A binder for this site on a phage head-tail joining protein from Paracoccaceae faces a mixed surface. Helices, strands and loops place hydrocarbon side chains beside polar and charged ones. Covering hydrocarbon is generally favorable, but a polar group stripped of water needs a new partner. All structures here are predictions, and every binding outcome is computed from them rather than measured.

Target sequence: MGLREIATRLIGTHGRAVTVQREPPGTPDGYGGVNPGTWTDYPATAATTLFDEELAAIAGGLMEAGDLRLCVAAEGLAITPEVGDRVVAEGETYRVIRVTTHGTDGSAAYYELQVRRDPVA

Starting sequence of the 91-residue minibinder: SIVLEIDLELNGVKMNAIFMEEGTLFLDIIDKNGKPYLMVMKVKSIDEAVEKIRKIFYKVVAVNNGKKELSEEEKKEIDKQIEESKKEYNQ

Predicted starting complex, target first:
Amino acid sequence: MGLREIATRLIGTHGRAVTVQREPPGTPDGYGGVNPGTWTDYPATAATTLFDEELAAIAGGLMEAGDLRLCVAAEGLAITPEVGDRVVAEGETYRVIRVTTHGTDGSAAYYELQVRRDPVA
Amino acid sequence: SIVLEIDLELNGVKMNAIFMEEGTLFLDIIDKNGKPYLMVMKVKSIDEAVEKIRKIFYKVVAVNNGKKELSEEEKKEIDKQIEESKKEYNQ
């Protein structure tokens, strides 16, 4: 059983359905400007995770801060997450601020994201 | 491929640790109240993986039971479980 299969299983067991959102490039408006694109939804499965040195934070640290660390299964996700994408989880919208791809043989098994709650408008 | 899988349980806390050939260590932790946690890290060897498993499980058990540190008897029991799991998996 390979890394992708184990990651998919564990993220599925500990995680929940989330939505990764991407704003596509705008389209030309015919006057030298662009029409902004519409955010596109991509379903995914993600689990919150901790760094190995932060066990003391289990009781209230990272889980309650504005930034979260997510492991997102690559299986079933149609895009590779990028900085500037959004993640919608349990009714809260987050912005992706960092992405690390984990995998073998040039293929992704899971993505490690650092996400931050969107600013209030 | 999985290279090592260790199962630990003490004082209501459980851990299933899976170490992958490419160097990923997954820690599936269930605390005394049944809440699940996932930890994921890169380690370079089975020995490093075992040390991480031991250190983290010691800490999780202590915190979950309102202690600063485990007794020597508790540590010996955890170490025994680790060594038994290592021997079973080391085929």

Each mutation is made in the binder, on the best design so far.

## S1W

Predicted engagement of the target by the S1W mutant is essentially unchanged. The binder's terminal Ser1 only grazes target Met1 and Gly2, and tryptophan does no more. The large ring apparently finds little to cover, and serine stays.

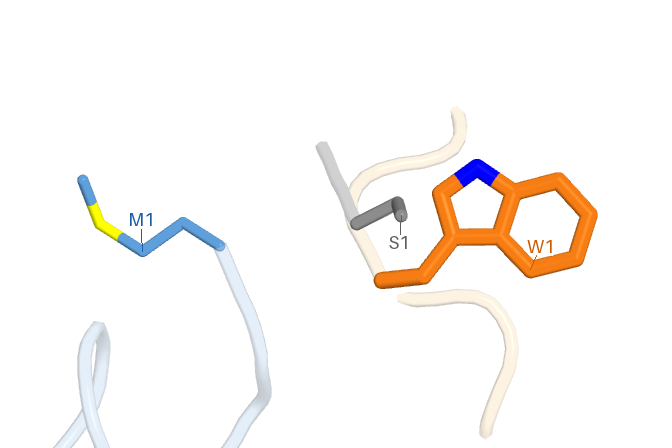
S1W beside target Met1, with the old side chain in gray, the new one in orange and target residues in blue. Each close-up shows one of several predicted models, with close polar atoms joined by dashes; some don't hold up in repeat predictions, and the text doesn't count them.

## F26K

Relative to the best design so far, F26K is predicted to strongly disfavor complex formation. Phe26, on the binder's third strand, lies against Leu3, Ile6, Ala7 and Leu10 of a target helix. The lysine mutant cannot be placed reliably on the target, probably because a flexible, charged chain is a poor cover for this hydrocarbon patch. Phenylalanine stays.

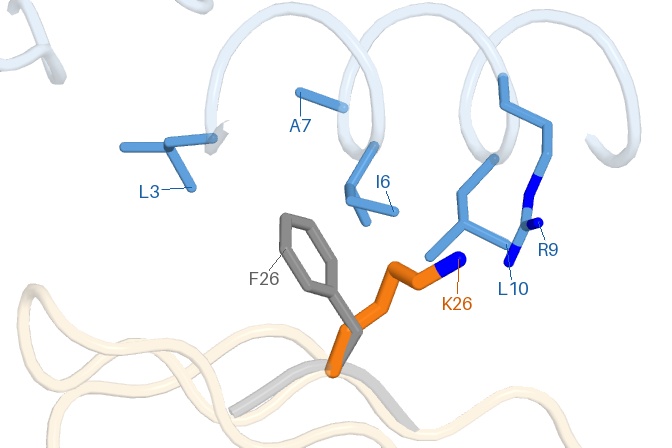
F26K, laid onto the earlier design's pose, with target Leu3, Ile6, Ala7, Arg9 and Leu10.

## M20Q+V40I

After M20Q+V40I, the predicted affinity is lower. Met20, on the binder's second strand, covers target Gly2, Leu3 and Ile6, while Val40, on the fourth, meets target Cys71 and Tyr110. The mutant's binding geometry is uncertain. Either the added polarity of glutamine or the added bulk of isoleucine could be responsible, and neither is kept.

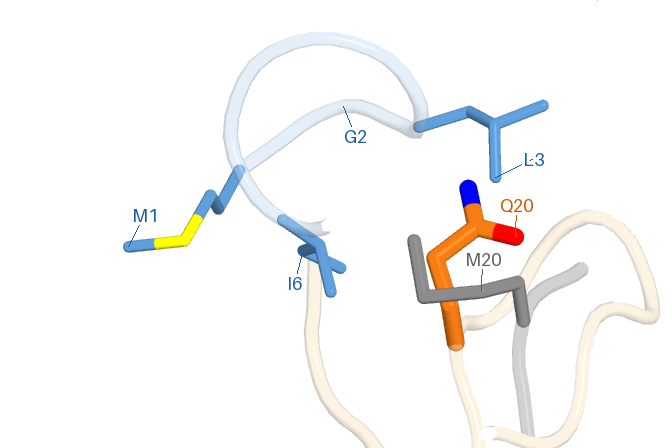
M20Q with target Met1, Gly2, Leu3 and Ile6.

## F26L+D28E

F26L+D28E appears to impair predicted binding severely. The pair shrinks binder Phe26 and lengthens its strand neighbor Asp28, which hydrogen-bonds to target His14. No dependable arrangement of the complex emerges. Leucine may cover too little of the helix, but this mutant cannot separate the two effects. Both mutations are dropped.

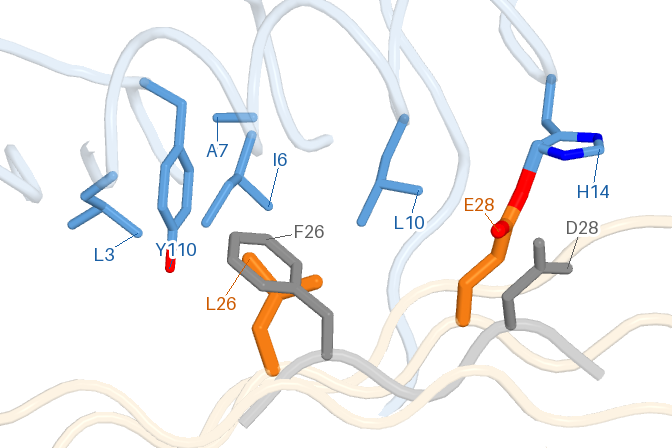
F26L+D28E with target Leu3, Ile6, Ala7, Leu10, His14 and Tyr110.

## F26M+L38V

Computed engagement by the F26M+L38V mutant wanes sharply. Besides the ring at binder position 26, it gives up Leu38, a fourth-strand residue that contacts target Leu10 and His14 and makes a backbone hydrogen bond to target Thr49. The complex is again poorly defined. Both discarded replacements are nonpolar, which suggests that hydrophobicity alone is insufficient at one or both positions.

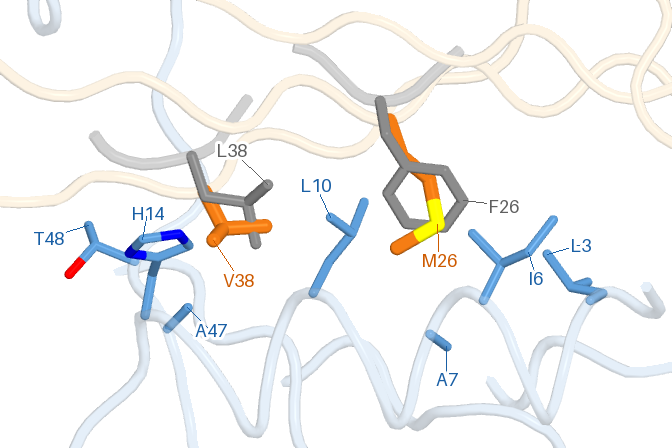
F26M+L38V with target Leu3, Ile6, Ala7, Leu10, His14, Ala47 and Thr48.

## I56Y

I56Y seems to leave predicted complex formation unaffected. Ile56, in the binder's first helix, rests against target Leu55, whereas tyrosine makes no lasting contact. That interaction apparently contributes little in this design, though isoleucine is retained.

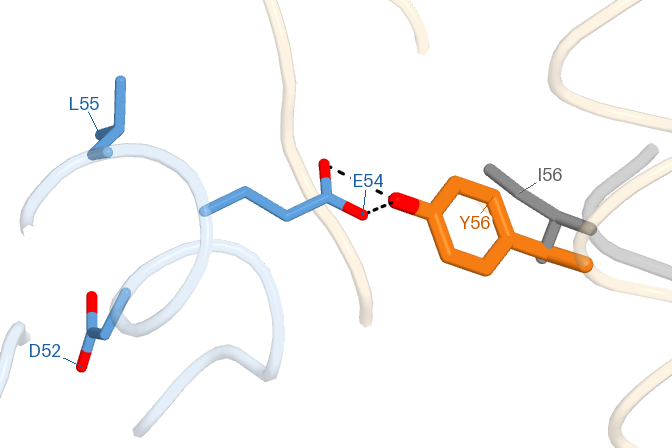
I56Y with target Asp52, Glu54 and Leu55.

## V40T

After V40T, the modelled affinity is higher. Threonine keeps valine's branched shape but exchanges a methyl group for a hydroxyl. It stays against target Tyr110, whose own hydroxyl may suit a polar neighbor, and leaves target Cys71. Elsewhere, binder Phe26 reaches Tyr110, and binder Pro36 takes over from Leu38 against target His14, so a small resettling may also help. V40T is carried forward.

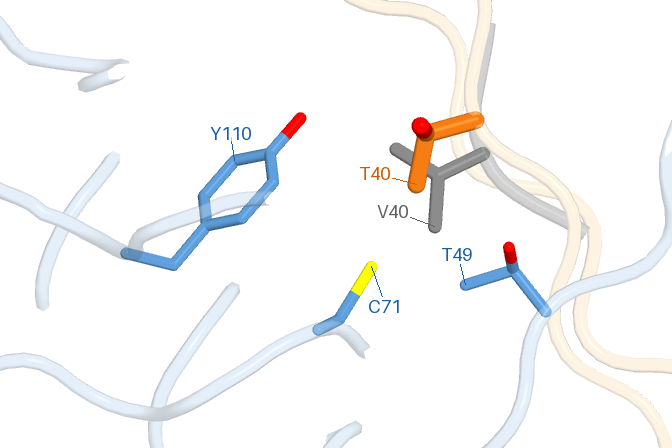
V40T with target Thr49, Cys71 and Tyr110.

## V60A

V60A appears to have no effect on computed binding. Val60, in the binder's first helix, only brushes target Leu55 and Ile58, and alanine still brushes Ile58. There is probably little contact to lose. Valine remains.

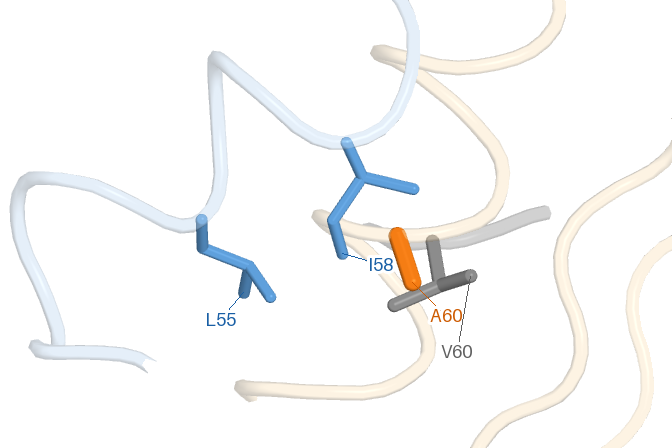
V60A with target Leu55 and Ile58.

## E22N

Predicted engagement by the E22N mutant wanes. Glu22, in a binder loop, leans on target Leu3, which the shorter asparagine scarcely reaches. Glutamate's two methylene groups may supply useful nonpolar contact, although its charge is also lost. Glutamate is kept.

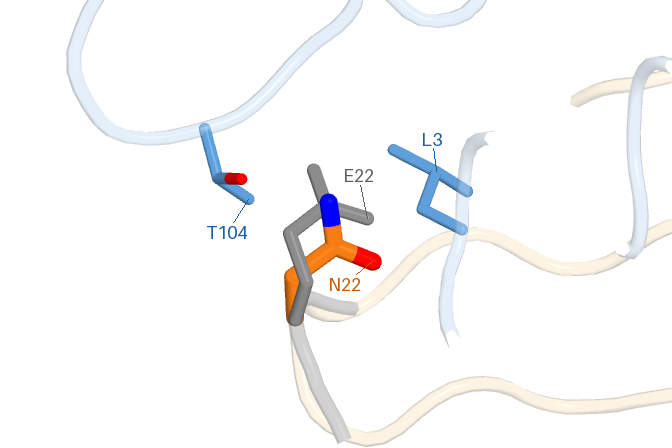
E22N with target Leu3 and Thr104.

## M39N

Relative to the best design so far, M39N is predicted to strongly favor complex formation. Met39, on the binder's fourth strand, contacts only target Leu50. Asparagine keeps that contact, adds target Thr49 and hydrogen-bonds to the Leu50 backbone, while binder Tyr37 comes against target Thr48. The short amide probably satisfies a backbone group in this target loop that methionine cannot. M39N is carried forward.

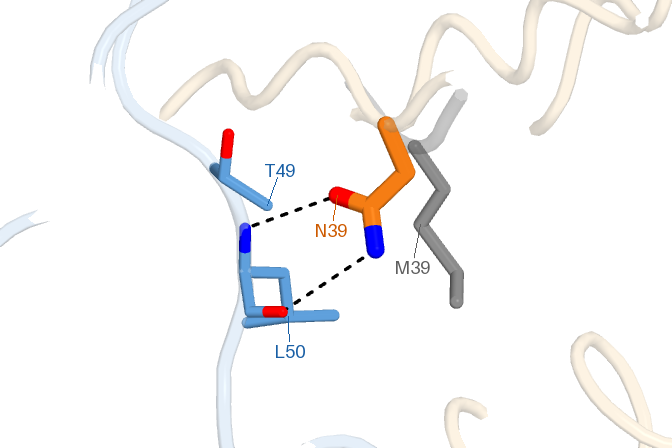
M39N with target Thr49 and Leu50.

## I18A

After I18A, the expected affinity is much lower. Ile18, on the binder's second strand, covers target Ile6 and Leu10, and alanine makes no sustained contact with the target. Truncation likely leaves a gap over the same helix face that binder Phe26 covers. Isoleucine stays.

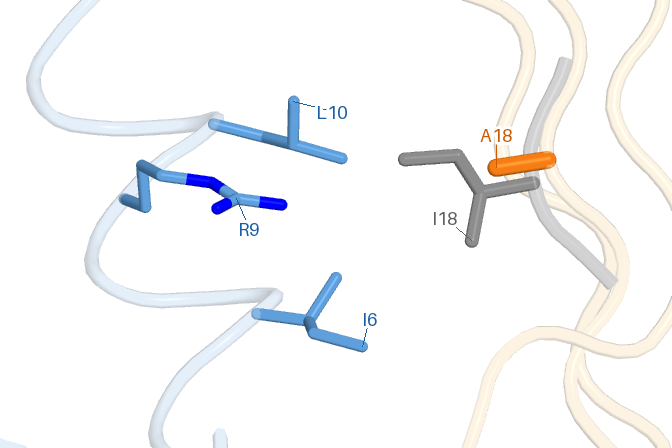
I18A with target Ile6, Arg9 and Leu10.

## D28E

D28E alone appears to make no difference to predicted binding. Like binder Asp28, glutamate touches target Leu10 and hydrogen-bonds to target His14. It also lies against His14, while binder Ile30 loses that contact. Aspartate is retained. This tolerance points to F26L as the likelier cause of the F26L+D28E loss, although the background has since changed.

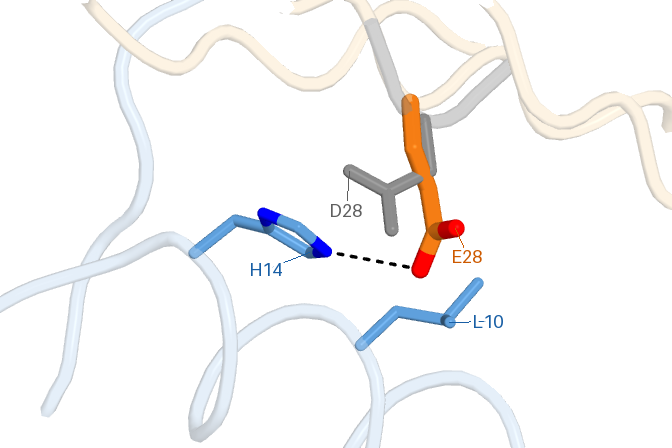
D28E with target Leu10 and His14.

## K59Y+K75Q

Modelled engagement by the K59Y+K75Q mutant intensifies. Lys59, in the binder's first helix, forms a salt bridge with target Glu54. Tyrosine instead hydrogen-bonds to target Asp52 and lies across Asp52, Glu54, Leu55 and Ile58. Binder Met41 gains contact with target Ala59, binder Ile56 meets target Ile58, and binder Lys52 hydrogen-bonds to the Ile58 backbone.

A ring with a polar tip plausibly suits this mixed surface. Position 75, in the binder's second helix, has no persistent target contact before or after, but neither mutation is tested alone. Both are carried forward.

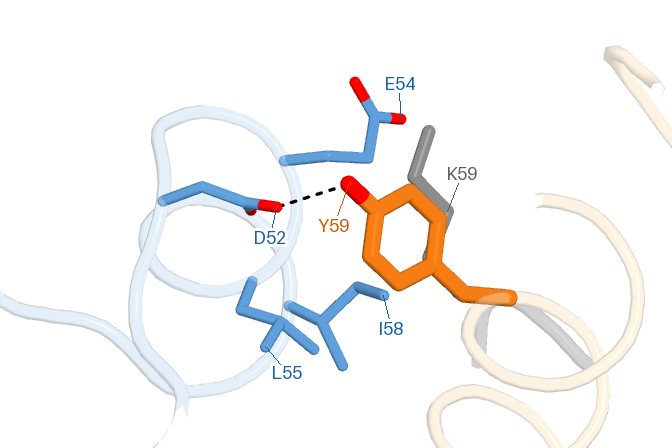
K59Y with target Asp52, Glu54, Leu55 and Ile58.

## L38Y

L38Y seems to strongly disfavor complex formation in the prediction. Binder Leu38 now sits among target Leu10, Ala47 and Cys71, with its backbone hydrogen-bonded to target Thr48 and Thr49. Tyrosine keeps only the Ala47 contact. Binder Asn39 loses its bond to target Leu50 and, along with binder Thr40, bonds to target Arg69 instead. The ring probably fits poorly and displaces the strand, so leucine stays.

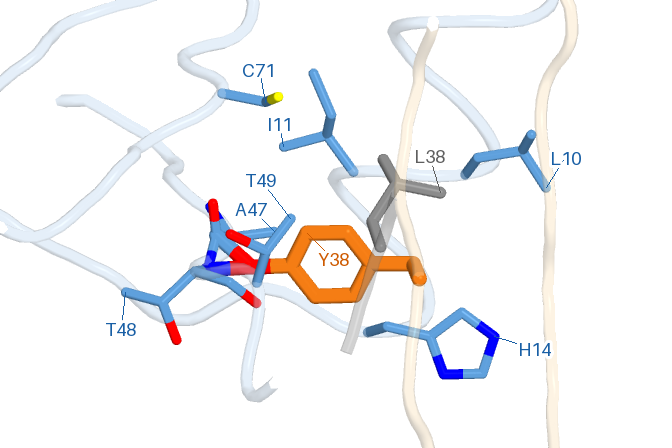
L38Y with target Leu10, Ile11, His14, Ala47, Thr48, Thr49 and Cys71.

## K42L

After K42L, the computed affinity is much lower. Lys42, on the binder's fourth strand, makes only a glancing contact with target His102, and leucine makes no stable one. The backbone hydrogen bond from binder Leu38 to target Thr49 also disappears, but these changes do not readily explain so large a loss. Lysine is kept.

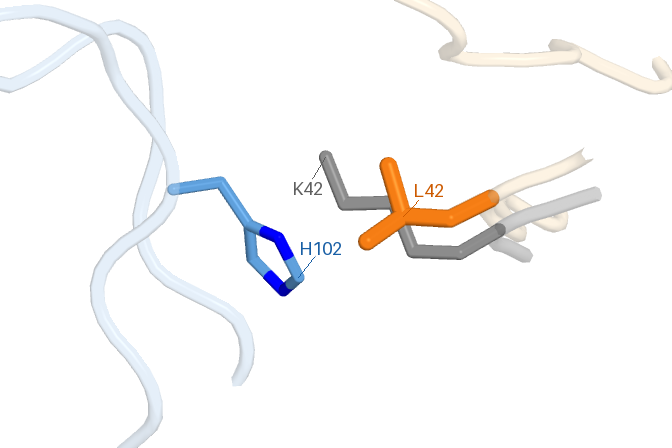
K42L with target His102.

## L38I+Y59K

L38I+Y59K appears to impair modelled binding greatly. Isoleucine at binder position 38 keeps target Leu10, Ala47 and the backbone bond to Thr48, and gains Ile11, but loses Cys71 and the bond to Thr49. Lysine at binder position 59 contacts only target Leu55, and the neighboring contacts gained with K59Y+K75Q vanish. Two parts of the interface change at once, so the loss cannot be assigned to either. Neither mutation is kept.

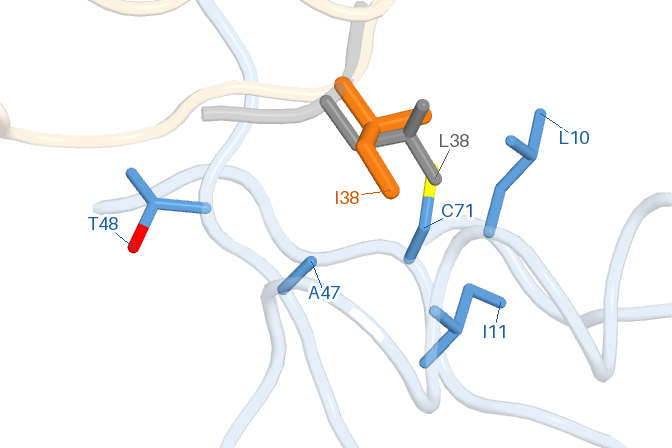
L38I with target Leu10, Ile11, Ala47, Thr48 and Cys71.

## E22D

Expected engagement by the E22D mutant wanes. Aspartate keeps the charge of binder Glu22 but only skims target Leu3 and Thr104. Since the equally short asparagine also weakens predicted binding, reach seems to be what this position needs, and charge alone does not suffice. Glutamate remains.

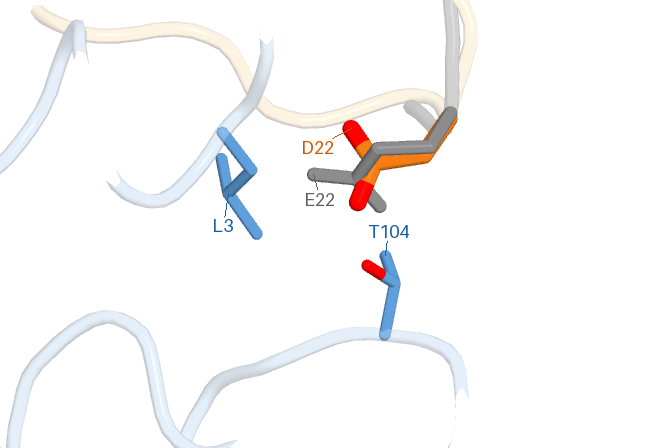
E22D with target Leu3 and Thr104.

## F26Y

Relative to the best design so far, F26Y is predicted to strongly disfavor complex formation. Tyrosine preserves the contacts of binder Phe26 with target Leu3, Ile6, Ala7, Leu10 and Tyr110, and even hydrogen-bonds to the Leu3 backbone. However, binder Leu38, Met41 and Lys52 lose interactions with target Ala47, Ala59 and Ile58, respectively. Accommodating the hydroxyl may shift the whole binder, costing more than one hydrogen bond repays. Phenylalanine stays.

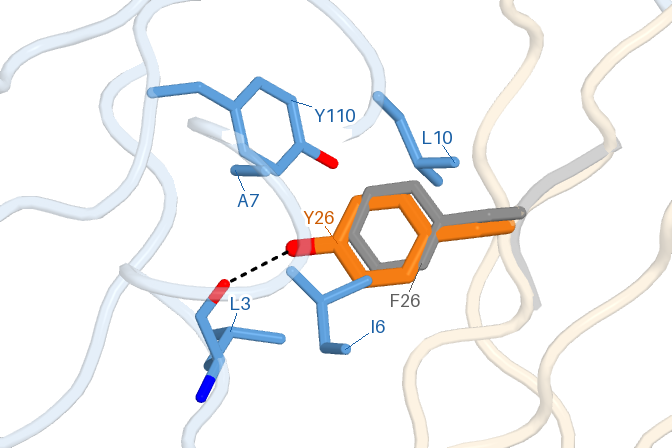
F26Y with target Leu3, Ile6, Ala7, Leu10 and Tyr110.

The best design overall carries M39N+V40T+K59Y+K75Q. It is predicted to bind far better than the starting design, through a confidently modelled interface.

Final sequence: SIVLEIDLELNGVKMNAIFMEEGTLFLDIIDKNGKPYLNTMKVKSIDEAVEKIRKIFYYVVAVNNGKKELSEEEQKEIDKQIEESKKEYNQ

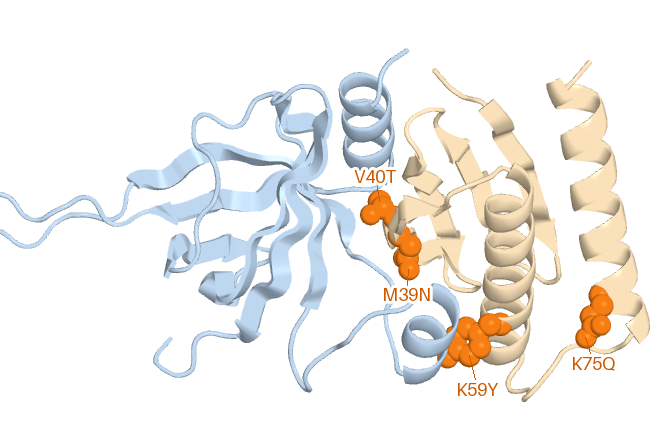
The final complex, with the target in pale blue, the binder in pale orange and side chains that differ from the start as orange spheres.

The predictions favor closely fitted nonpolar cover for target Leu3, Ile6, Ala7 and Leu10. Binder Phe26 is central, flanked by Ile18, Met20 and a side chain as long as glutamate at position 22. At the end of this patch, either aspartate or glutamate at binder position 28 can hydrogen-bond to target His14.

Along target Ala47 to Leu50, they favor a binder strand held by backbone hydrogen bonds, with leucine at position 38 and a short amide at 39. Threonine suits binder position 40, where it hydrogen-bonds to target Tyr110 in the final model. Binder Tyr59 appears to suit the surface from target Asp52 to Ile58, although its evidence comes only from paired mutations.

The changes to avoid in the binder, by these predictions, are replacing Phe26 even with tyrosine, shortening Ile18 or Glu22, putting a bulky ring at position 38, and exchanging Lys42 for leucine. The substitutions tried at binder positions 1, 56 and 60 make little predicted difference.